The target was the putative bacterial ribosomal protein YlxQ.

Target sequence: MGQSKALSLIGLATKAGKTASGEFCTEKEVKSGKASLVIIADDASDNTKKKFKNMCDFYHVPICFYRDKDTLGHAMGKQFRASLAILDQGFAKGIKESMDAEDNTVA

Starting nanobody, numbered sequentially along its chain: EVQLVESGGGLVQPGGSLRLSCAASRFIFRRYNMYWVRQAPGKGLEWVSEISNIDDETKYPDSVKGRFTISRDNAKNTLYLQMNSLRPEDTAVYYCAANRFWVSTPSILEAIRYRGQGTLVTVSS

Predicted complex (target, then binder):
């Protein structure tokens, strides 16, 4: 009840071996061309947000800011995660659609 | 639901200037990347500019670079486009657009989820 489809898909992608998380691993996957979507916690530092926004722009990877470090970590079965990459286009598409729907249902 | 309302269009001579505004409501404006796109008569949508929701970083295609300036005011939920040195080929309906995700600018036209009704800019003698 009230559970986010986007968070559930992040969890499923993690179980399928299709995510990377943490600053170093996320950066590696962006630069290698394997990242289909980067997700940064809203409460990540401004330096982290700017770093990944600029990196993803250069490498043409979609990026968004979503929820917080605790929520993202929990969805992946981990502790705090400021950054993560989705490594599969199918999961990335579903996650993007679910996130967009969340911000539009404030009725 | 998301609401974007453009204004400021009109008729202007070549070399002239216009400032477009876009009033945004019913979504969390500061969380969205904002864009201007345009559609010339009988043509498809063309990306015109974008501005990041983090640091106000801006990008422009070569066709408008140096002439157009995008800006935003998060306190007023308003997006702006300053257009200088206008040319007849800038004639188009200009749309304000929003996307939750920062993407490569050429692909944004396929991913735009929200846009306003547009405001007509006509550049003619």
């Amino acid at each position: 009840m009230g559970q986010s489809k986007a968070l559930s898909l992040i969890g499923l992608a993690t179980k399928a071996g299709k995510t990377a998380s943490g600053e170093f691993c996320t950066e590696k996957e962006v630069k290698s061309g394997k990242a289909s979507l980067v997700i940064i916690a809203d409460d990540a530092s401004d330096n982290t947000k700017k770093k990944f926004k600029n990196m993803c722009d250069f490498y043409h990877v979609p990026i968004c800011f979503y929820r917080d470090k605790d929520t993202l970590g929990h969805a992946m079965g981990k502790q705090f995660r400021a950054s993560l990459a989705i490594l599969d286009q199918g999961f990335a598409k579903g996650i993007k659609e679910s996130m967009d729907a969340e911000d539009n249902t404030v009725a | 639901e998301v609401q974007l309302v453009e204004s400021g269009g009109g008729l202007v001579q070549p070399g002239g200037s216009l400032r477009l505004s876009c009033a945004a409501s019913r979504f969390i404006f500061r969380r969205y990347n904002m864009y201007w796109v345009r559609q010339a008569p009988g043509k498809g949508l063309e990306w015109v500019s974008e501005i990041s929701n983090i640091d106000d970083e801006t990008k422009y295609p070569d066709s408008v670079k140096g002439r157009f300036t995008i800006s935003r005011d998060n306190a007023k939920n308003t997006l702006y486009l300053q257009m200088n040195s206008l040319r007849p080929e800038d004639t188009a309906v200009y749309y304000c657009a929003a996307n939750r995700f920062w993407v490569s600018t050429p692909s944004i036209l396929e991913a735009i989820r929200y846009r306003g009704q547009g405001t007509l800019v006509t550049v003619s003698s």

All structures and outcomes reported here were computed with a structural model and, however plausible, have not been checked by experiment.

The first mutant changed R to H at position 113, in the binder's CDR3, and was predicted to be tolerated. R113 had formed a salt bridge with target D100, which the shorter, mostly neutral histidine only grazed. The bridge therefore seemed dispensable, and the starting design remained the current lead.

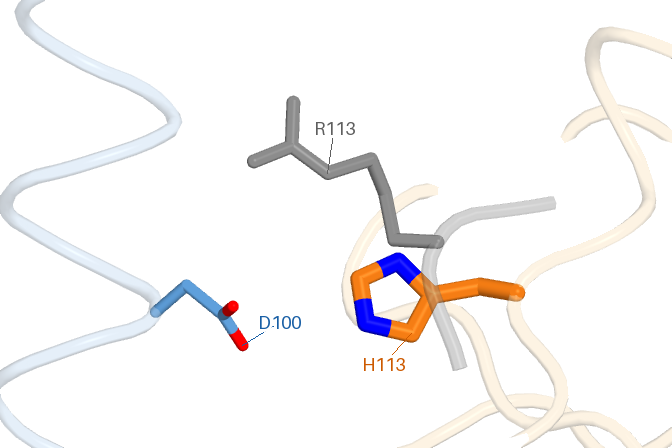
R to H at position 113 near target D100, with the old binder laid onto the new pose, the old side chain gray, the new one orange and the target blue. Throughout, dashed lines are the polar contacts of just the one model drawn; only those that persist from model to model count as bonds in the text.

Replacing D with G at position 55, in CDR2, was predicted to be damaging. D55 had made only marginal contact with target K50, yet the mutant could not be placed reliably on the target. Glycine may have loosened the loop or removed a longer-range attraction to the lysine.

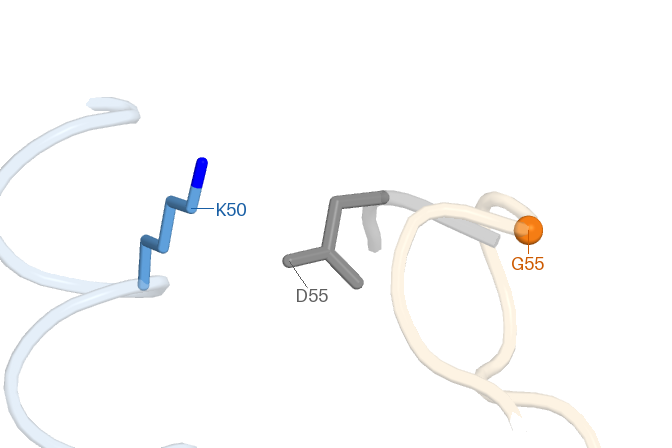
D to G at position 55 near target K50, with the mutant laid onto the earlier design's pose.

A substitution of V to L at position 103, in CDR3, was predicted to be neutral. Both hydrophobic side chains rested against P62 in a target loop. Elsewhere, binder D55 gained a salt bridge with target K53 and binder F101 reached target L37, but these additions did not displace the current lead.

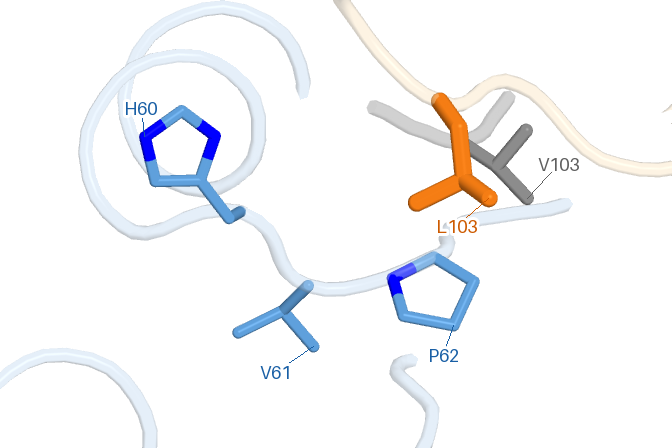
V to L at position 103 beside target H60, V61 and P62.

In CDR1, changing R to G at position 31 was predicted to be damaging. The arginine had merely brushed target D42, and the mutant's placement was uncertain. So faint a contact did not explain the result, although added backbone flexibility might have contributed.

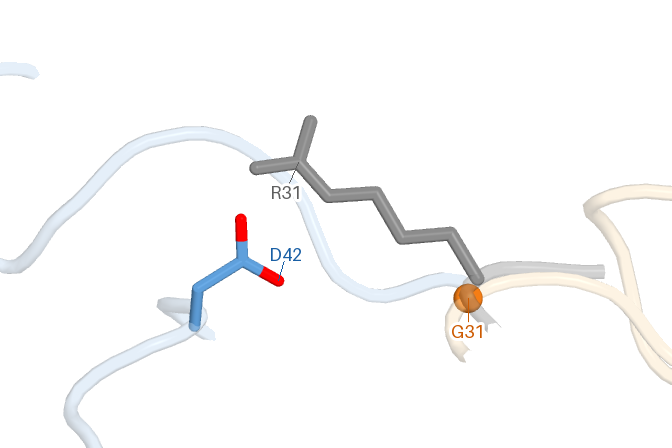
R to G at position 31 near target D42.

The next mutant combined I to L at position 54 with S to E at position 104, a pairing predicted to be damaging. I54, in CDR2, had nestled against target K49, K53 and F65, while S104, in CDR3, had hydrogen-bonded to target H60. No dependable binding geometry emerged for the mutant, and neither substitution could be blamed individually.

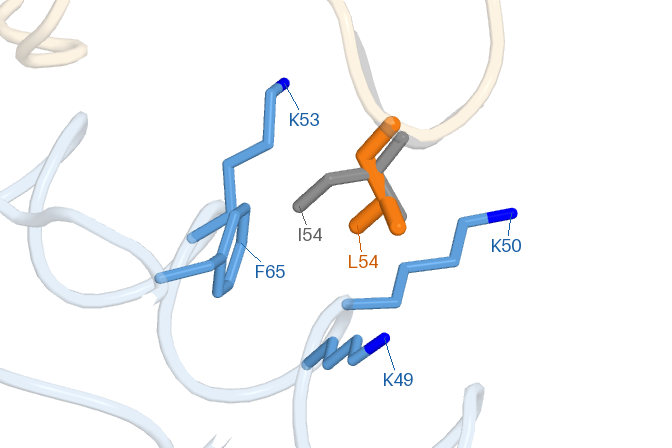
I to L at position 54 among target K49, K50, K53 and F65.

Exchanging Y for R at position 114, in CDR3, was predicted to be tolerated. The tyrosine's hydrogen bonds to target D100 and N104 gave way to a salt bridge with D100, while binder R113 lost its own bridge to that residue. One arginine apparently took over from its neighbour, and the current lead stood.

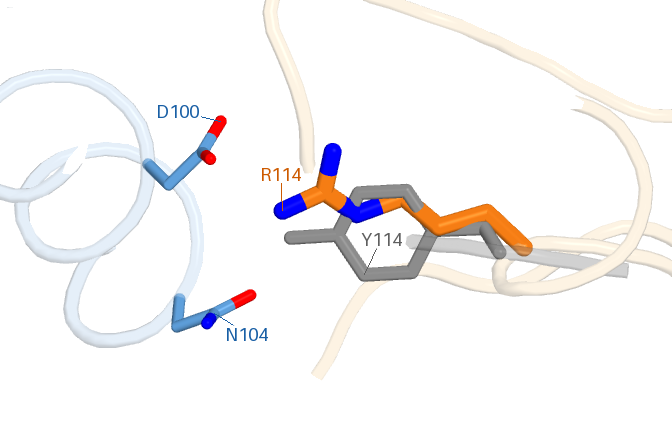
Y to R at position 114 beside target D100 and N104.

When R was changed to N at position 113, the prediction was essentially unchanged, and the substitution was not adopted. Neutral asparagine could not reproduce the salt bridge with target D100, again suggesting that this bridge mattered little. The mutant's pose was uncertain, however, so its contacts could not be read.

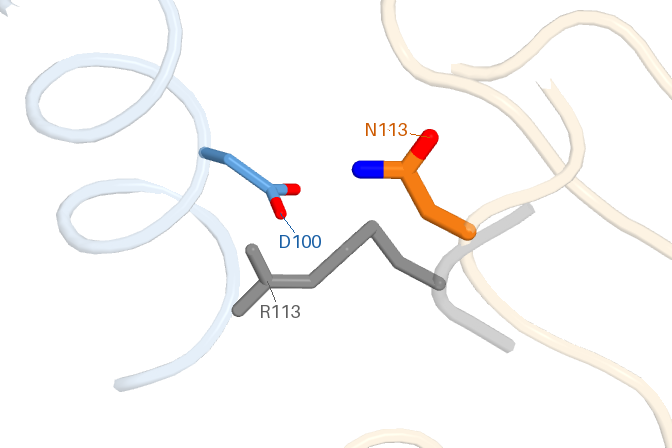
R to N at position 113 near target D100.

Replacing S with D at position 52, in CDR2, was predicted to be advantageous. Serine had scarcely reached target K53, whereas aspartate lay against it and formed salt bridges with both K50 and K53, a helical turn apart. Binder I54 and D55 also engaged K50, although binder V103 and Y114 lost contact with target P62 and D100, respectively. An acid plausibly suited this basic patch, and the mutant became the current lead.

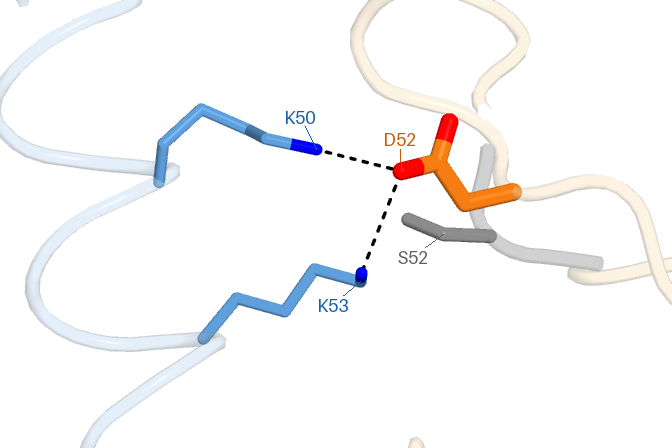
S to D at position 52 beside target K50 and K53.

Together, D to K at position 52 and W to H at position 102 were predicted to be tolerated. K52 still touched target K53 but lost the aspartate's salt bridges. In CDR3, H102 gave up the tryptophan's contact with K53 while keeping its packing and backbone hydrogen bond with target I63. Binder D55 switched from target K50 to K53, and CDR1 gained hydrogen bonds to target D100 and D103. Such shifts may have offset the charge reversal, so an acid at position 52 was not indispensable. The current lead retained D52 and W102.

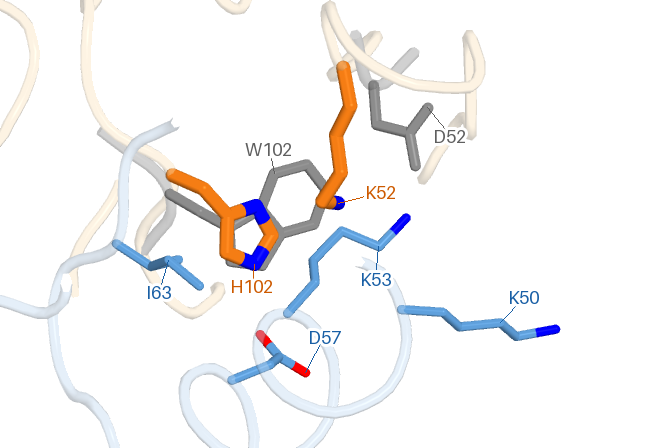
D to K at position 52 and W to H at position 102, with target K50, K53, D57 and I63.

Made alone, I to L at position 54 was predicted to be advantageous and was carried forward. Leucine met the same target residues as isoleucine: K49, K50, K53 and F65. Binder D52 lost its bridge to K50, while binder I28 and Y32 gained hydrogen bonds to target D103 and D100, respectively. The different branching perhaps let the nanobody settle more favorably. This cast suspicion on E104 in the earlier pairing, though that mutant had also lacked D52.

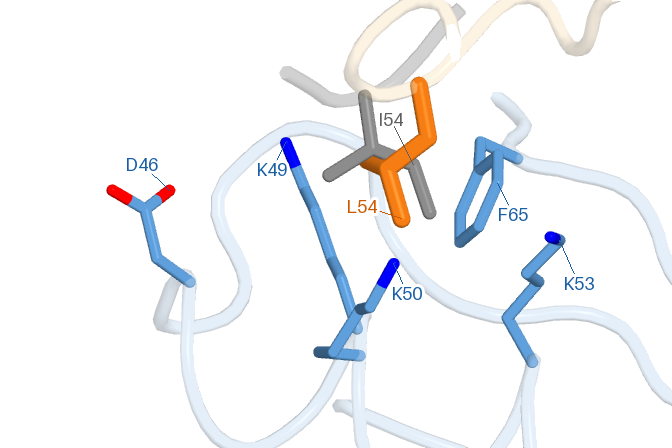
I to L at position 54 among target D46, K49, K50, K53 and F65.

For P to S at position 106, in CDR3, the predicted effect was advantageous, and S106 joined the current lead. Proline had leaned on target H60, which serine hardly touched. No new contact accounted for the gain, though releasing proline's backbone constraint may have helped the loop.

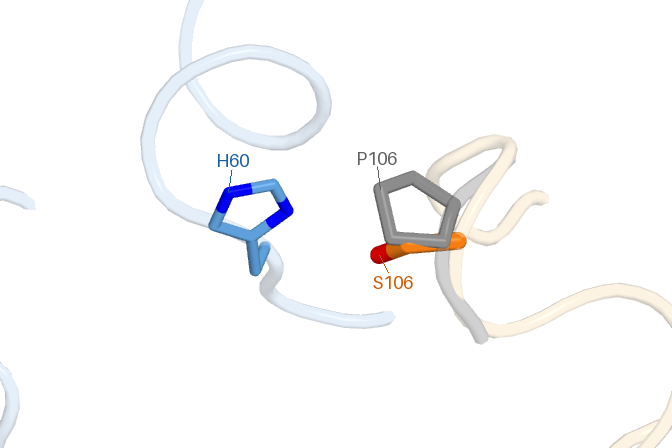
P to S at position 106 near target H60.

A change of R to K at position 113 was predicted to be tolerated. Lysine preserved both the positive charge and the salt bridge with target D100, and the current lead kept its arginine.

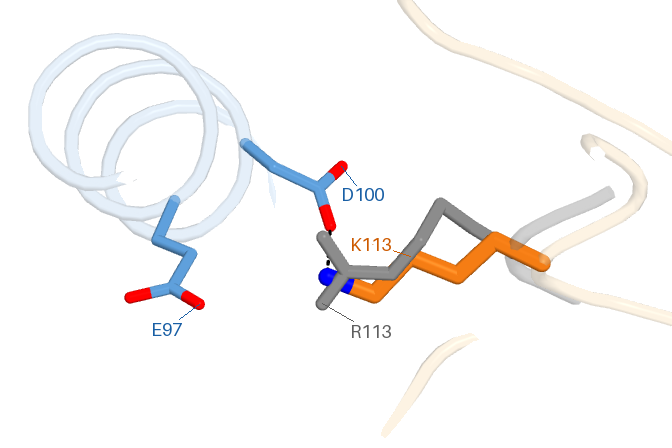
R to K at position 113 near target E97 and D100.

Substituting F for W at position 102 was predicted to be neutral, leaving the current lead in place. The smaller ring still lay against target K53 and I63 and also met D57, while the backbone hydrogen bond to I63 persisted. Binder F27 additionally touched target N104. Tryptophan's full bulk appeared unnecessary.

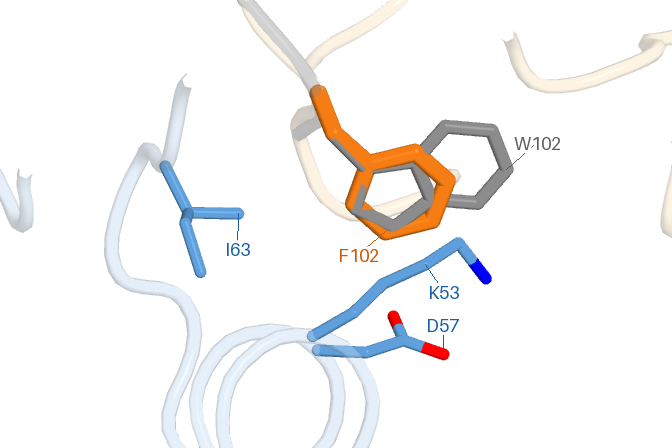
W to F at position 102 beside target K53, D57 and I63.

Combining W to F at position 102 with S to Q at position 107 was predicted to be advantageous, and both entered the current lead. F102 behaved as before. S107, also in CDR3, had lacked any steady target contact, but the longer glutamine reached target H60, resting on it and hydrogen-bonding to its backbone. Since F102 alone had been neutral, the gain probably came from Q107, at least in this pairing.

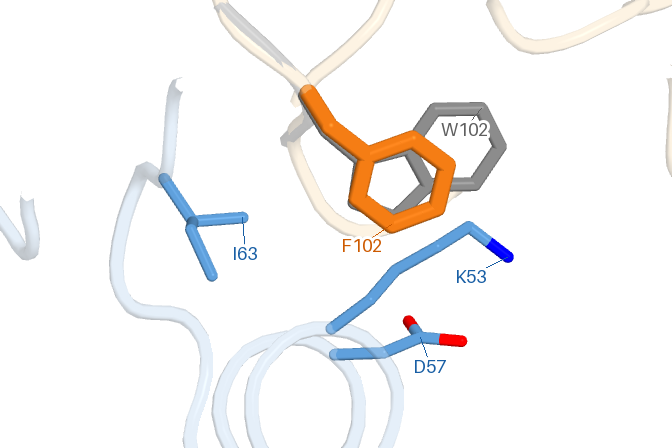
W to F at position 102 in the double mutant, with target K53, D57 and I63.

The mutant with S to D at position 106 was predicted to be tolerated. Aspartate turned a glancing contact with target H60 into a hydrogen bond, and binder S104 gained hydrogen bonds to target D57, but binder Q107 no longer rested on H60. Gains and losses may have cancelled, and S106 stayed.

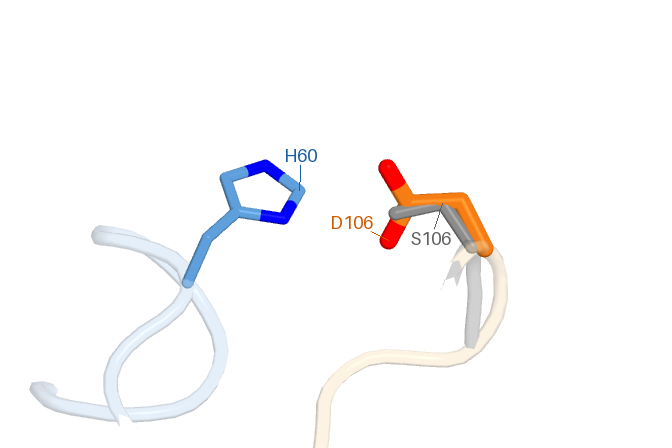
S to D at position 106 beside target H60.

Changing R to S at position 31 was predicted to be damaging. In the current lead, R31 formed a salt bridge with target D103, which the short, neutral serine only skimmed. Glycine had fared poorly here before that bridge appeared, so arginine's value might also have involved loop shape or a broader attraction to nearby acids.

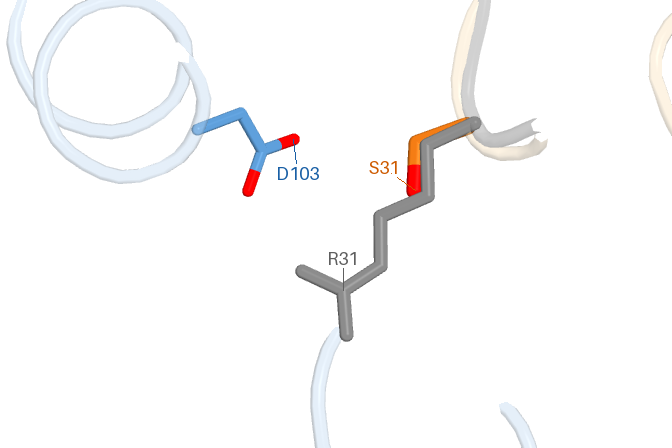
R to S at position 31 near target D103.

A damaging effect was predicted for L to I at position 54. Leucine had fitted against target K49, K50, K53 and F65, whereas isoleucine kept only F65. Branching closer to the backbone probably made it a poorer match for the hydrocarbon stems of the lysines, and L54 was retained.

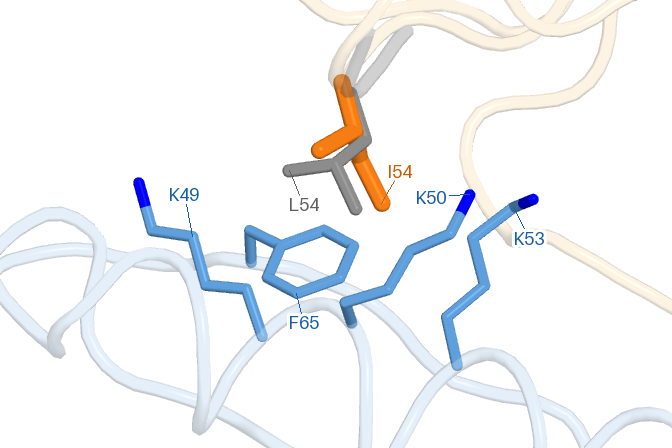
L to I at position 54 among target K49, K50, K53 and F65.

Replacing Y with N at position 32, in CDR1, was predicted to be damaging. Tyrosine had hydrogen-bonded to target D100 and lain against D103, but asparagine held no lasting contact. Binder I28 and R31 also let go of D103, with R31 turning toward target D42 and F65. The large ring seemed to have held CDR1 against the acidic helix.

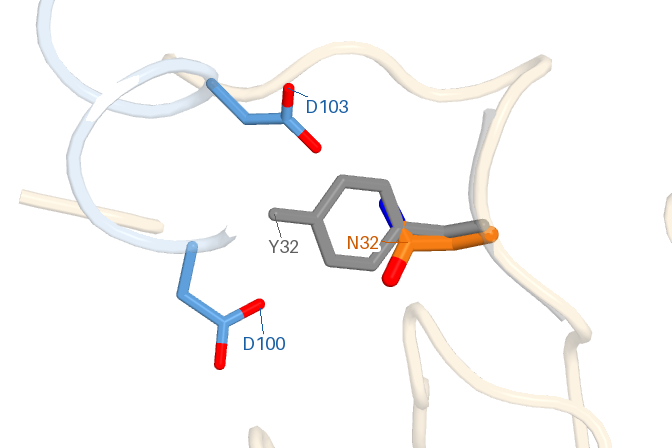
Y to N at position 32 near target D100 and D103.

The best design overall carried D52, L54, F102, S106 and Q107 in place of the starting residues. It was predicted to be far better than the starting nanobody, with a confidently modelled interface.

Final sequence: EVQLVESGGGLVQPGGSLRLSCAASRFIFRRYNMYWVRQAPGKGLEWVSEIDNLDDETKYPDSVKGRFTISRDNAKNTLYLQMNSLRPEDTAVYYCAANRFFVSTSQILEAIRYRGQGTLVTVSS

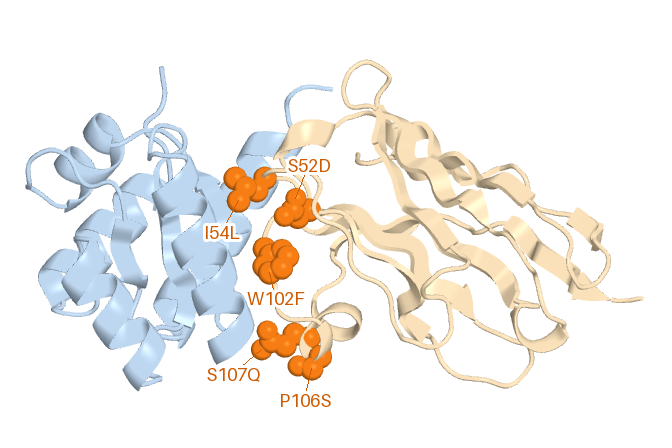
The final complex, with the target pale blue, the binder pale orange and the side chains that differ from the start as orange spheres.

Taken together, the predictions favored a binder that matched the target's differently charged surfaces. Facing the basic helix around target K49, K50 and K53, they favored leucine at binder position 54 surrounded by acidic D52, D55 and E57, although lysine at 52 was tolerated alongside H102. Facing target D100 and D103, they favored a long, positive side chain at binder position 31 and tyrosine at 32, while positions 113 and 114 were more forgiving.

Between these surfaces, CDR3 paired its backbone with target I63 through position 102, where each aromatic ring tried was accommodated. Binder R100 and F101, never varied, supplied a salt bridge to target D103 and packing against target C64, K96 and M99. Near target H60, the predictions preferred a small polar residue to proline at binder position 106, and glutamine to serine at 107. They argued against glycine at 31 or 55, short replacements for R31 or Y32, isoleucine at 54 and, less certainly, glutamate at 104.